Mutations in a nanobody modelled against the ParE toxin

The target was the ParE toxin of the type II toxin-antitoxin system parDE from Bacteroidota.

Target sequence: MKSYKIKIKDEALVDILNITDWYNERVPNLGLKFQKNTRLQINTLKHNAYSFAIRYKDVRCTLVKKFPFLIHYIIDEDNKVVNVYAIIHTSRNPKIWERKTKK

Starting nanobody, numbered sequentially along the chain: EVQLVESGGGLVQAGGSLRLSCAASGSISSNDVMGWYRQAPGKQRVVVASIIFEDLIYYSNSVKGRFTISRDNAKNTVYLQMNSLKPEDTAVYYCWLDDVTGGDYWGQGTQVTVSS

Backbone model:
């Protein structure tokens, strides 16, 4: 007993595609390494979503390994779902974080 | 174990079209990424297109608007429709599957040659 379902919101999917393109334009296939590490990190949230502290409102963040991007997510305990709202570079303005996770 | 078999390659004139197929056998999860890489002579193997997170499709910039990837889950088959082909598209095309544990599976490759 341990598992949450993962739901990736459309805005976060767009983030993944944009970052993938950015990396692939600079180094062949590097964006695919980013996608893989992002997918693997998101999958860990099925079991360890509470291991990362709340950073703002109800939103928690976890780092994409080897890349400077944070996965922003909210735990829906009632439905046992982790909702991934955004993938944001670690240096971006926190105000952008709040905008991407609202409604 | 997963096995991947490509088909549909060949020789075509610039501006032409080809459709590649990749039949997968074994256990395929909806969480697995499937796609296509290509390797031109003397170059490294590079991604062309992939289907991730069920329906999210990535295309490299060099093929956007010309190539379309699709999947038939009932047949465990992924397709690459290649339109408006250019000599620069000449390569061996590899079907590829990336499972959630980080393992990679590759087909044998199918040659695509685009003559000018």
């Amino acid at each position: 007993m341990k598992s949450y379902k993962i739901k990736i919101k459309d805005e976060a999917l767009v983030d993944i595609l944009n970052i993938t393109d950015w990396y692939n334009e600079r180094v062949p296939n590097l964006g695919l390494k980013f996608q893989k590490n992002t997918r693997l990190q998101i999958n860990t949230l099925k079991h360890n979503a509470y291991s990362f502290a709340i950073r703002y409102k109800d939103v928690r963040c976890t780092l994409v390994k080897k890349f400077p991007f944070l996965i922003h997510y909210i735990i829906d305990e009632d439905n046992k779902v982790v909702n991934v709202y955004a993938i944001i570079h670690t240096s971006r303005n926190p105000k952008i974080w709040e905008r991407k996770t609202k409604k | 174990e997963v096995q991947l078999v490509e088909s549909g390659g060949g020789l075509v004139q610039a501006g032409g079209s080809l459709r590649l197929s990749c039949a997968a056998s074994g256990s395929i999860s909806s969480n697995d990424v499937m796609g296509w890489y290509r390797q031109a002579p003397g170059k490294q193997r590079v991604v062309v297109a992939s289907i991730i997170f069920e329906d999210l499709i990535y295309y490299s910039n060099s093929v956007k608007g010309r190539f379309t990837i699709s999947r038939d889950n009932a047949k465990n088959t992924v397709y690459l429709q290649m339109n408006s082909l250019k000599p620069e598209d000449t390569a061996v095309y590899y079907c590829w599957l990336d499972d959630v544990t980080g393992g990679d599976y590759w087909g044998q490759g199918t040659q695509v040659t685009v003559s000018s």

All structures and binding outcomes described here were computed rather than measured.

The first mutant changed aspartate 98 to glutamine in CDR3 and was predicted to fall far below the running best, then the starting design. Asp98 had formed salt bridges with the target's Lys36 and Arg39, whereas the mutant could not be placed reliably. Glutamine is polar but neutral, which suggested that the negative charge mattered.

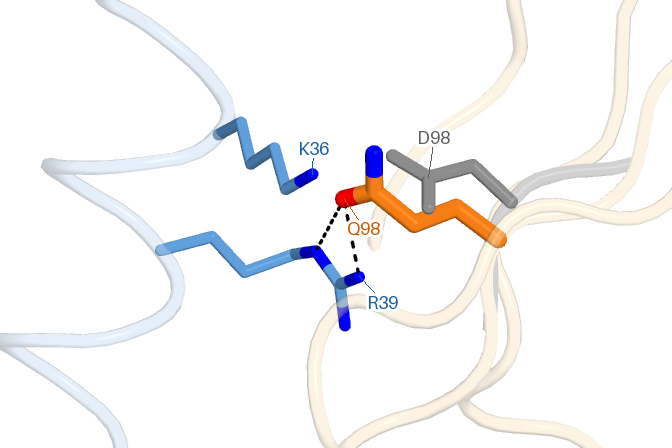
Aspartate 98 to glutamine, with the old side chain gray, the new one orange and target Lys36 and Arg39 blue. In every panel, a dashed line is a polar contact in that particular model; a bond that most other predictions lack is treated as absent in the text.

Valine 100 to threonine, also in CDR3, gave a looser predicted binder than the running best. Val100 had only grazed the target's Arg39 and Leu40, and such marginal contacts did not explain why the mutant lacked a convincing binding mode.

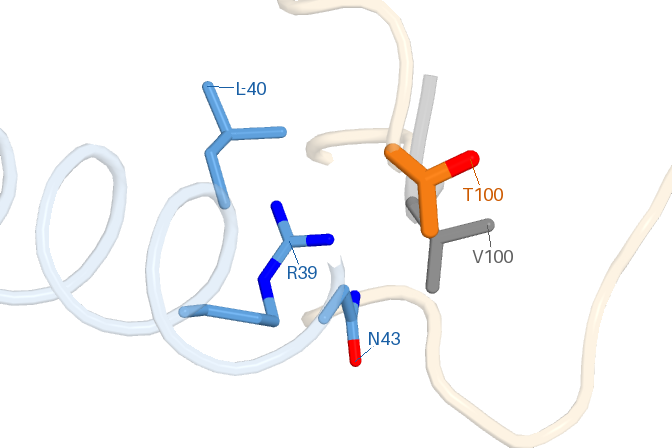
Valine 100 to threonine, with target Arg39, Leu40 and Asn43.

Introduced together, valine 33 to alanine in CDR1 and valine 100 to glycine and glycine 102 to arginine in CDR3 were a predicted improvement for binding. Ala33 only brushed the target's Arg39, against which Val33 had rested, and the binder's Ile52 now packed there. Position 100 stayed peripheral, while position 102 lost its backbone hydrogen bond to target Lys36. Smaller side chains may have made room around Arg39, but no single mutation could be credited. All three were carried forward.

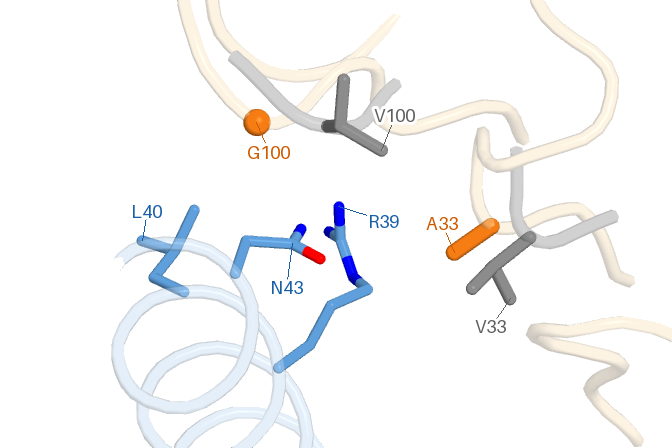
Valine 100 to glycine and valine 33 to alanine, with target Arg39, Leu40 and Asn43.

Tyrosine 58 to arginine in CDR2 severely compromised the computed affinity. Tyr58 had lain against the target's Thr20, Asp21 and Leu32 and hydrogen-bonded to Asp21 and Asn24. Arginine yielded no trustworthy complex, so a positive charge near Asp21 apparently could not replace the ring and its hydroxyl.

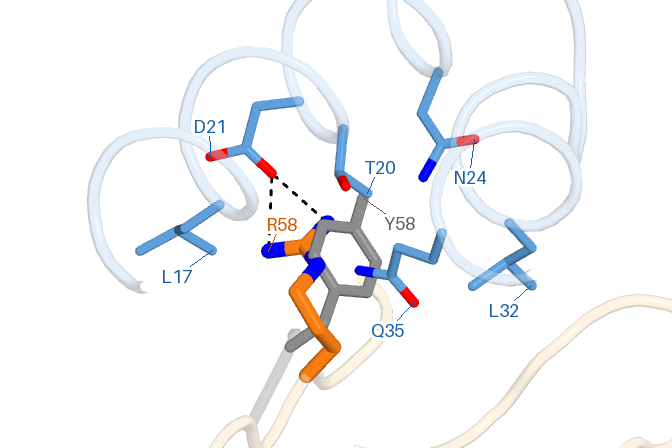
Tyrosine 58 to arginine, with target Thr20, Asp21, Asn24 and Leu32.

The threonine 101 to glycine mutant outperformed the running best in predicted binding. Thr101, in CDR3, had made no lasting contact, whereas glycine lightly touched the target's Lys36 and Leu40. Elsewhere, the binder's Ser50 gained a hydrogen bond to target Gln35, and Ile52 ceased to pack against target Arg39. Glycine's backbone freedom may have let the binder settle differently. This mutant became the running best.

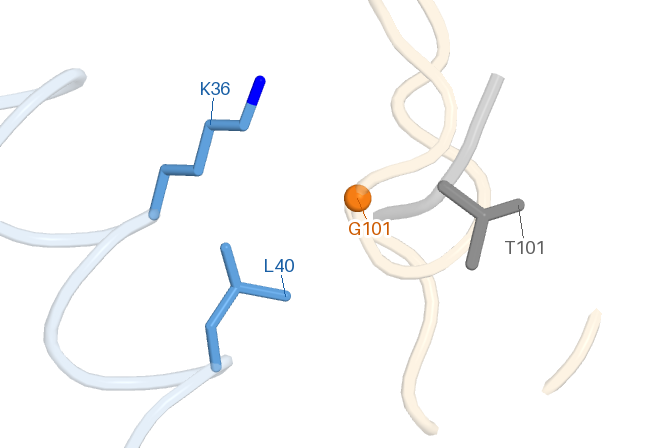
Threonine 101 to glycine, with target Lys36 and Leu40.

The set of phenylalanine 53 to asparagine, aspartate 98 to phenylalanine and aspartate 104 to arginine was predicted to underperform the running best greatly. Phe53 in CDR2 had packed against the target's Ile8 and Arg39, and both CDR3 aspartates had paired with target Lys36. No reliable arrangement emerged. Lost packing and charge repulsion were both plausible causes, but could not be separated.

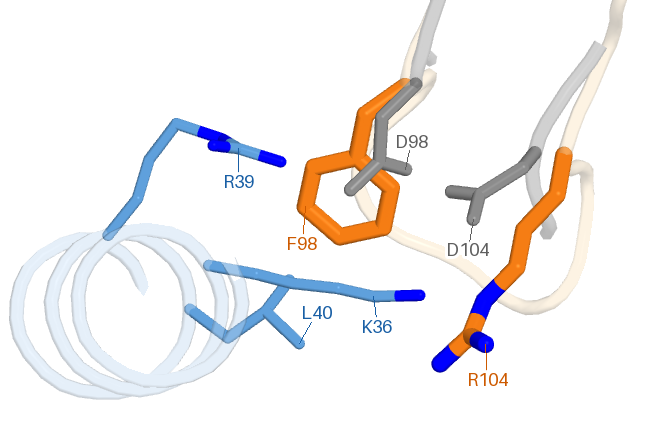
Aspartate 98 to phenylalanine and aspartate 104 to arginine, laid onto the earlier pose, with target Lys36, Arg39 and Leu40.

Leucine 56 to histidine in CDR2 produced a much looser binder in the prediction. Leu56 had nestled against Leu13, Ile16 and Leu17, a hydrophobic patch on a target helix, while histidine met target Ile8 and Leu13 instead. The binder's Phe53 gained contact with target Ile42, but Ser50 lost its hydrogen bond and Tyr58 its packing against target Asp21. A polar ring probably suited this patch poorly.

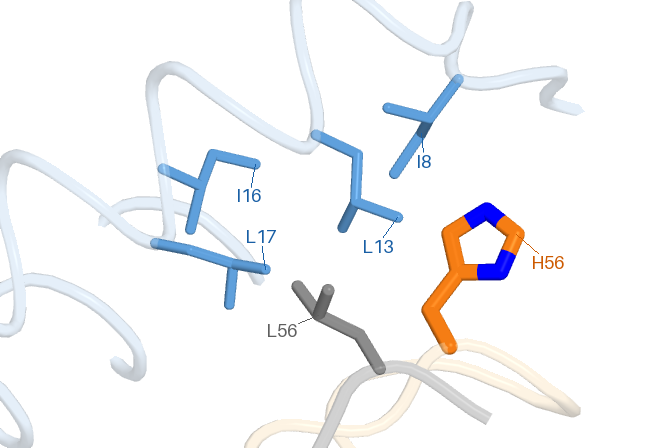
Leucine 56 to histidine, with target Ile8, Leu13, Ile16 and Leu17.

Leucine 56 to glutamate was a large setback for modelled binding. Leucine's hydrophobic contacts gave way to no dependable complex, presumably because burying a carboxylate among nonpolar side chains strips it of water without offering a partner charge.

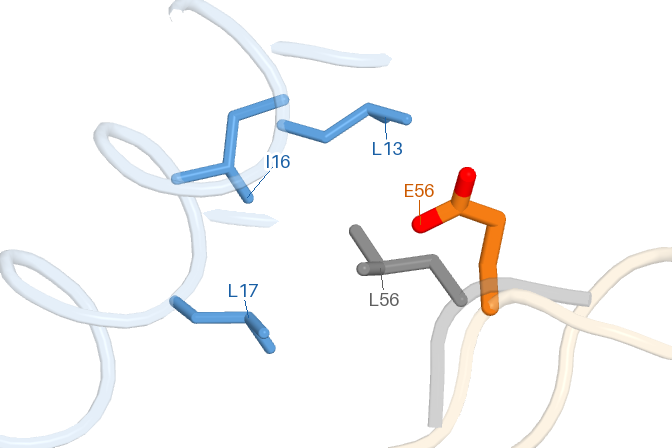
Leucine 56 to glutamate, laid onto the earlier pose, with target Leu13, Ile16 and Leu17.

Tyrosine 58 to arginine, now introduced alongside Gly101, sharply reduced the expected affinity. Tyrosine had packed against the target's Thr20, Asp21 and Leu32 and hydrogen-bonded to Asn24. Once more the mutant could not be positioned with confidence, so the altered CDR3 had not made arginine acceptable.

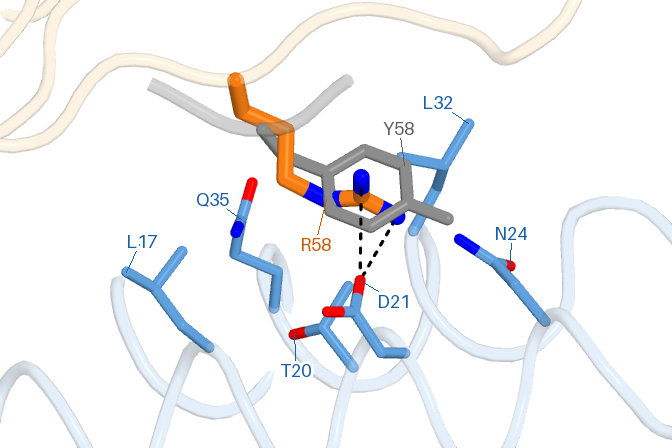
Tyrosine 58 to arginine, with target Leu17, Thr20, Asp21 and Asn24.

A mutant combining isoleucine 52 to phenylalanine, phenylalanine 53 to leucine and aspartate 98 to serine fell far short of the running best in predicted binding. The original residues had contacted the target at Gln35, at Ile8 and Arg39, and at Lys36 and Arg39, respectively, and the mutant's placement was uncertain. Removing the charge at position 98 may have sufficed, although the reshaped CDR2 could also have contributed.

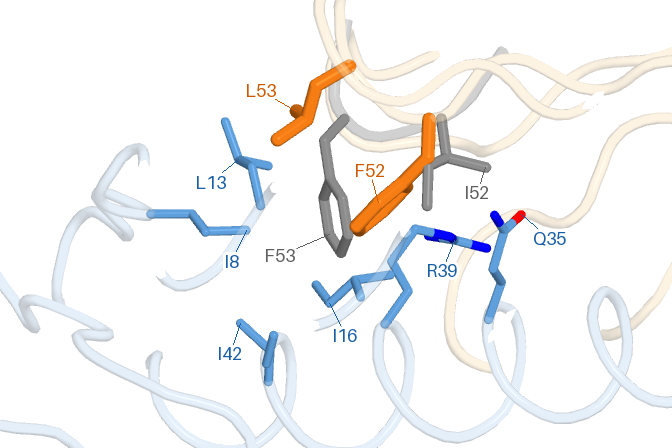
Phenylalanine 53 to leucine and isoleucine 52 to phenylalanine, with target Ile8, Gln35 and Arg39.

Phenylalanine 53 to methionine stood far below the running best in the prediction. Methionine still packed against the target's Ile8 and Arg39, so the contacts did not explain the loss. A flat, rigid ring may have filled this space better than a flexible chain.

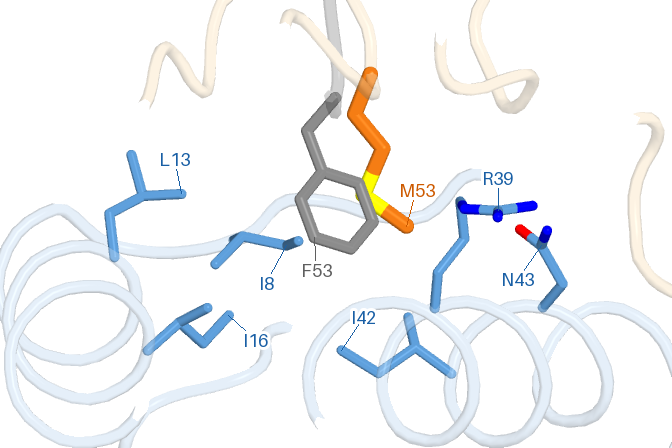
Phenylalanine 53 to methionine, with target Ile8, Ile16, Arg39 and Ile42.

With tryptophan 96 to leucine in CDR3, the nanobody was predicted to bind much more loosely. Trp96 had only skimmed the target's Leu32, and leucine made no persistent contact. The binder's Ala33 gained packing against target Arg39, while Tyr58 lost its packing against target Asp21. So large an effect from so light a contact suggested that tryptophan also supported the binder's own shape.

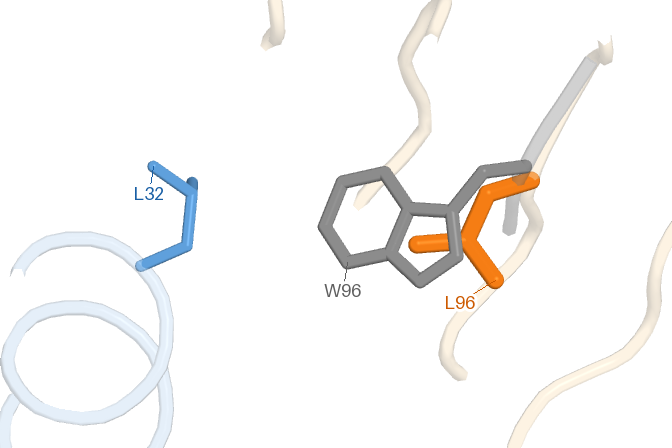
Tryptophan 96 to leucine, with target Leu32.

Leucine 56 to methionine was a major setback for predicted binding. Methionine retained the target's Leu13, Ile16 and Leu17 as partners, but the binder's Ser50 lost its bond to target Gln35 and Tyr58 its packing against target Leu32. Hydrophobicity alone seemed insufficient, and leucine's shape may have helped to seat its neighbours.

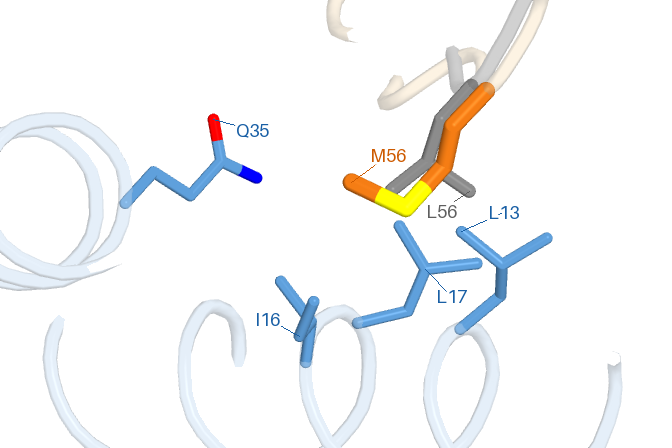
Leucine 56 to methionine, with target Leu13, Ile16, Leu17 and Gln35.

Together, leucine 56 to isoleucine, glycine 100 to serine and aspartate 104 to tyrosine greatly compromised the modelled affinity. No credible complex was found. The mutations altered the branching at the hydrophobic patch, added a side chain near target Leu40 and removed an acid paired with target Lys36, and their shares of the loss were unresolved.

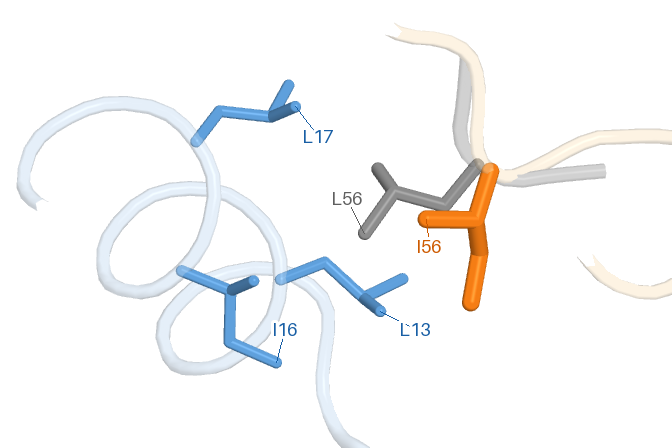
Leucine 56 to isoleucine, laid onto the earlier pose, with target Leu13, Ile16 and Leu17.

The isoleucine 57 to arginine mutant surpassed the running best in computed binding. Both side chains at this CDR2 position merely brushed the target's Leu17, so local contacts did not account for the gain. The binder's Trp96 now packed against target Leu32, which hinted at a small adjustment across the interface. Arg57 was retained in the running best.

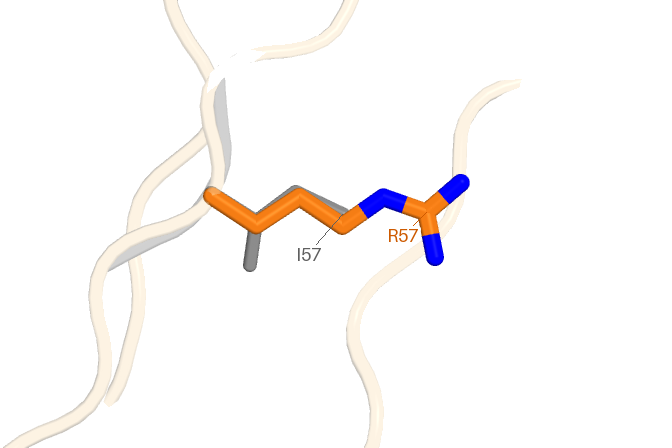
Isoleucine 57 to arginine, with no target residue close enough to be drawn.

Tyrosine 58 to histidine was predicted to underperform the running best. Histidine kept tyrosine's packing against the target's Leu17 and Thr20, but no longer packed against Asp21, and it hydrogen-bonded to Asp21 in place of Asn24. The loss was milder than with arginine, perhaps because a smaller polar ring preserved part of tyrosine's role.

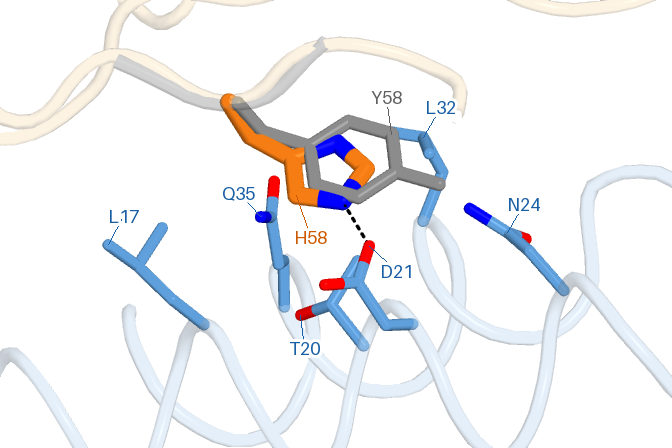
Tyrosine 58 to histidine, with target Leu17, Thr20, Asp21 and Asn24.

Combining phenylalanine 53 to tyrosine, tyrosine 58 to histidine and aspartate 104 to asparagine gave a looser predicted binder. Tyr53 kept the target's Ile8 and Arg39 but lost Ile16, while His58 packed only against target Thr20 and hydrogen-bonded to Asp21. Neutral Asn104 gave up the salt bridge to target Lys36, and the binder's Ser50 lost its hydrogen bond. Since His58 was unfavorable alone, the cost of the other mutations remained unclear.

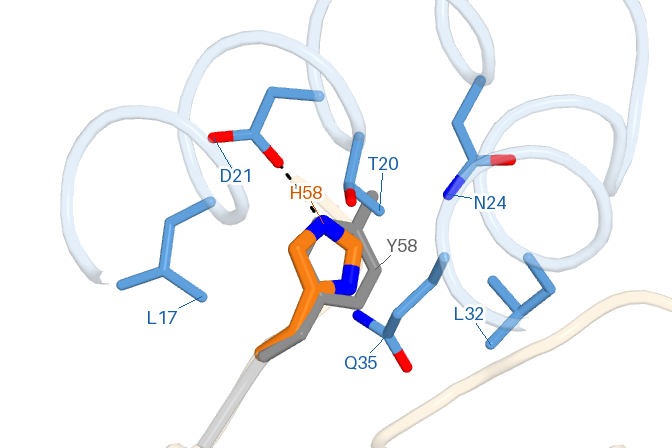
Tyrosine 58 to histidine in the combined mutant, with target Leu17, Thr20, Asp21 and Asn24.

Serine 50 to arginine, phenylalanine 53 to tryptophan and tyrosine 58 to lysine, all in CDR2, were jointly a severe setback for expected binding. The original residues had bonded to the target's Gln35, covered its Ile8, Ile16 and Arg39, and lain along its helix from Leu17 to Asn24, respectively. The mutant had no well-defined placement, possibly through crowding at positions 50 and 53 and loss of the ring at 58.

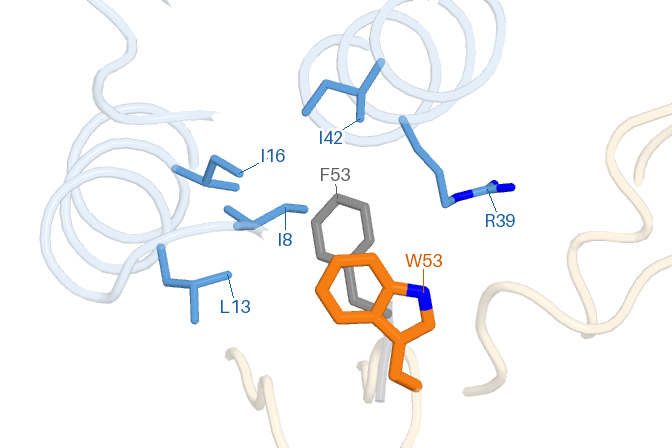
Phenylalanine 53 to tryptophan, laid onto the earlier pose, with target Ile8, Ile16 and Arg39.

Leucine 56 to isoleucine, arginine 57 to glycine and aspartate 98 to leucine together gave a far weaker predicted affinity. The nanobody adopted a different pose, with Ile56 against the target's Lys66 and Phe67, Gly57 just reaching its Lys33, and Leu98 against its Trp22, Tyr23 and Arg26. Disturbing both the hydrophobic fit and the salt bridges may have removed the preference for the original site.

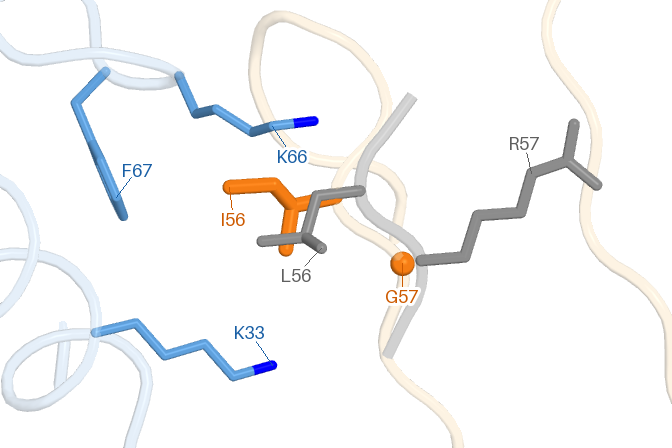
Leucine 56 to isoleucine and arginine 57 to glycine, with the old binder laid onto the new pose beside target Lys33, Lys66 and Phe67.

The best design overall carried valine 33 to alanine, isoleucine 57 to arginine, valine 100 to glycine, threonine 101 to glycine and glycine 102 to arginine. It was predicted to bind far better than the starting nanobody, with a confidently modelled interface.

Final sequence: EVQLVESGGGLVQAGGSLRLSCAASGSISSNDAMGWYRQAPGKQRVVVASIIFEDLRYYSNSVKGRFTISRDNAKNTVYLQMNSLKPEDTAVYYCWLDDGGRGDYWGQGTQVTVSS

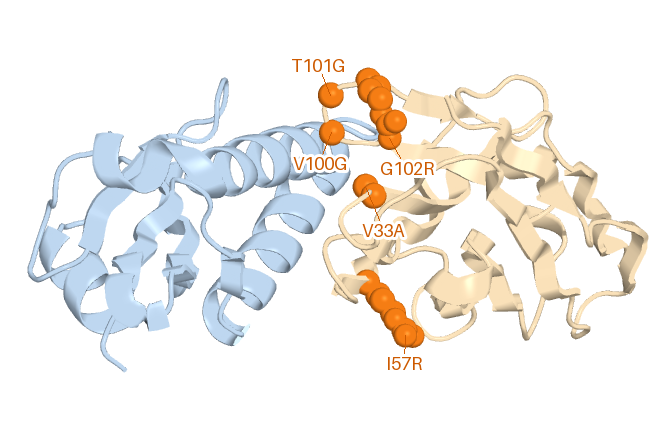
The whole final complex, with the target pale blue, the binder pale orange and side chains that differ from the start as orange spheres.

The predictions favored a binder whose CDR2 fitted the target closely: phenylalanine at 53 against target Ile8, Ile16 and Arg39, leucine at 56 on target Leu13, Ile16 and Leu17, and tyrosine at 58 along the same helix, hydrogen-bonded to target Asn24. In CDR3 they favored tryptophan at 96 beside target Leu32 and aspartate at 98 facing target Lys36 and Arg39. Aspartate at 104 also paired with Lys36, although it was never mutated alone. The binder's Ser50 and Ile52 met target Gln35, and its untested framework residues Gln44, Arg45, Val47 and Asn61 completed the interface around target Glu25, Pro28, Asn29 and Leu32.

The predictions disfavored neutralizing position 98, placing polar residues at 56 or arginine at 58, and even hydrophobic replacements such as methionine at 53 or 56 and leucine at 96. They favored keeping these main contacts and adjusting the margins, with glycine at 101, arginine at 57 and, as a group, alanine at 33, glycine at 100 and arginine at 102.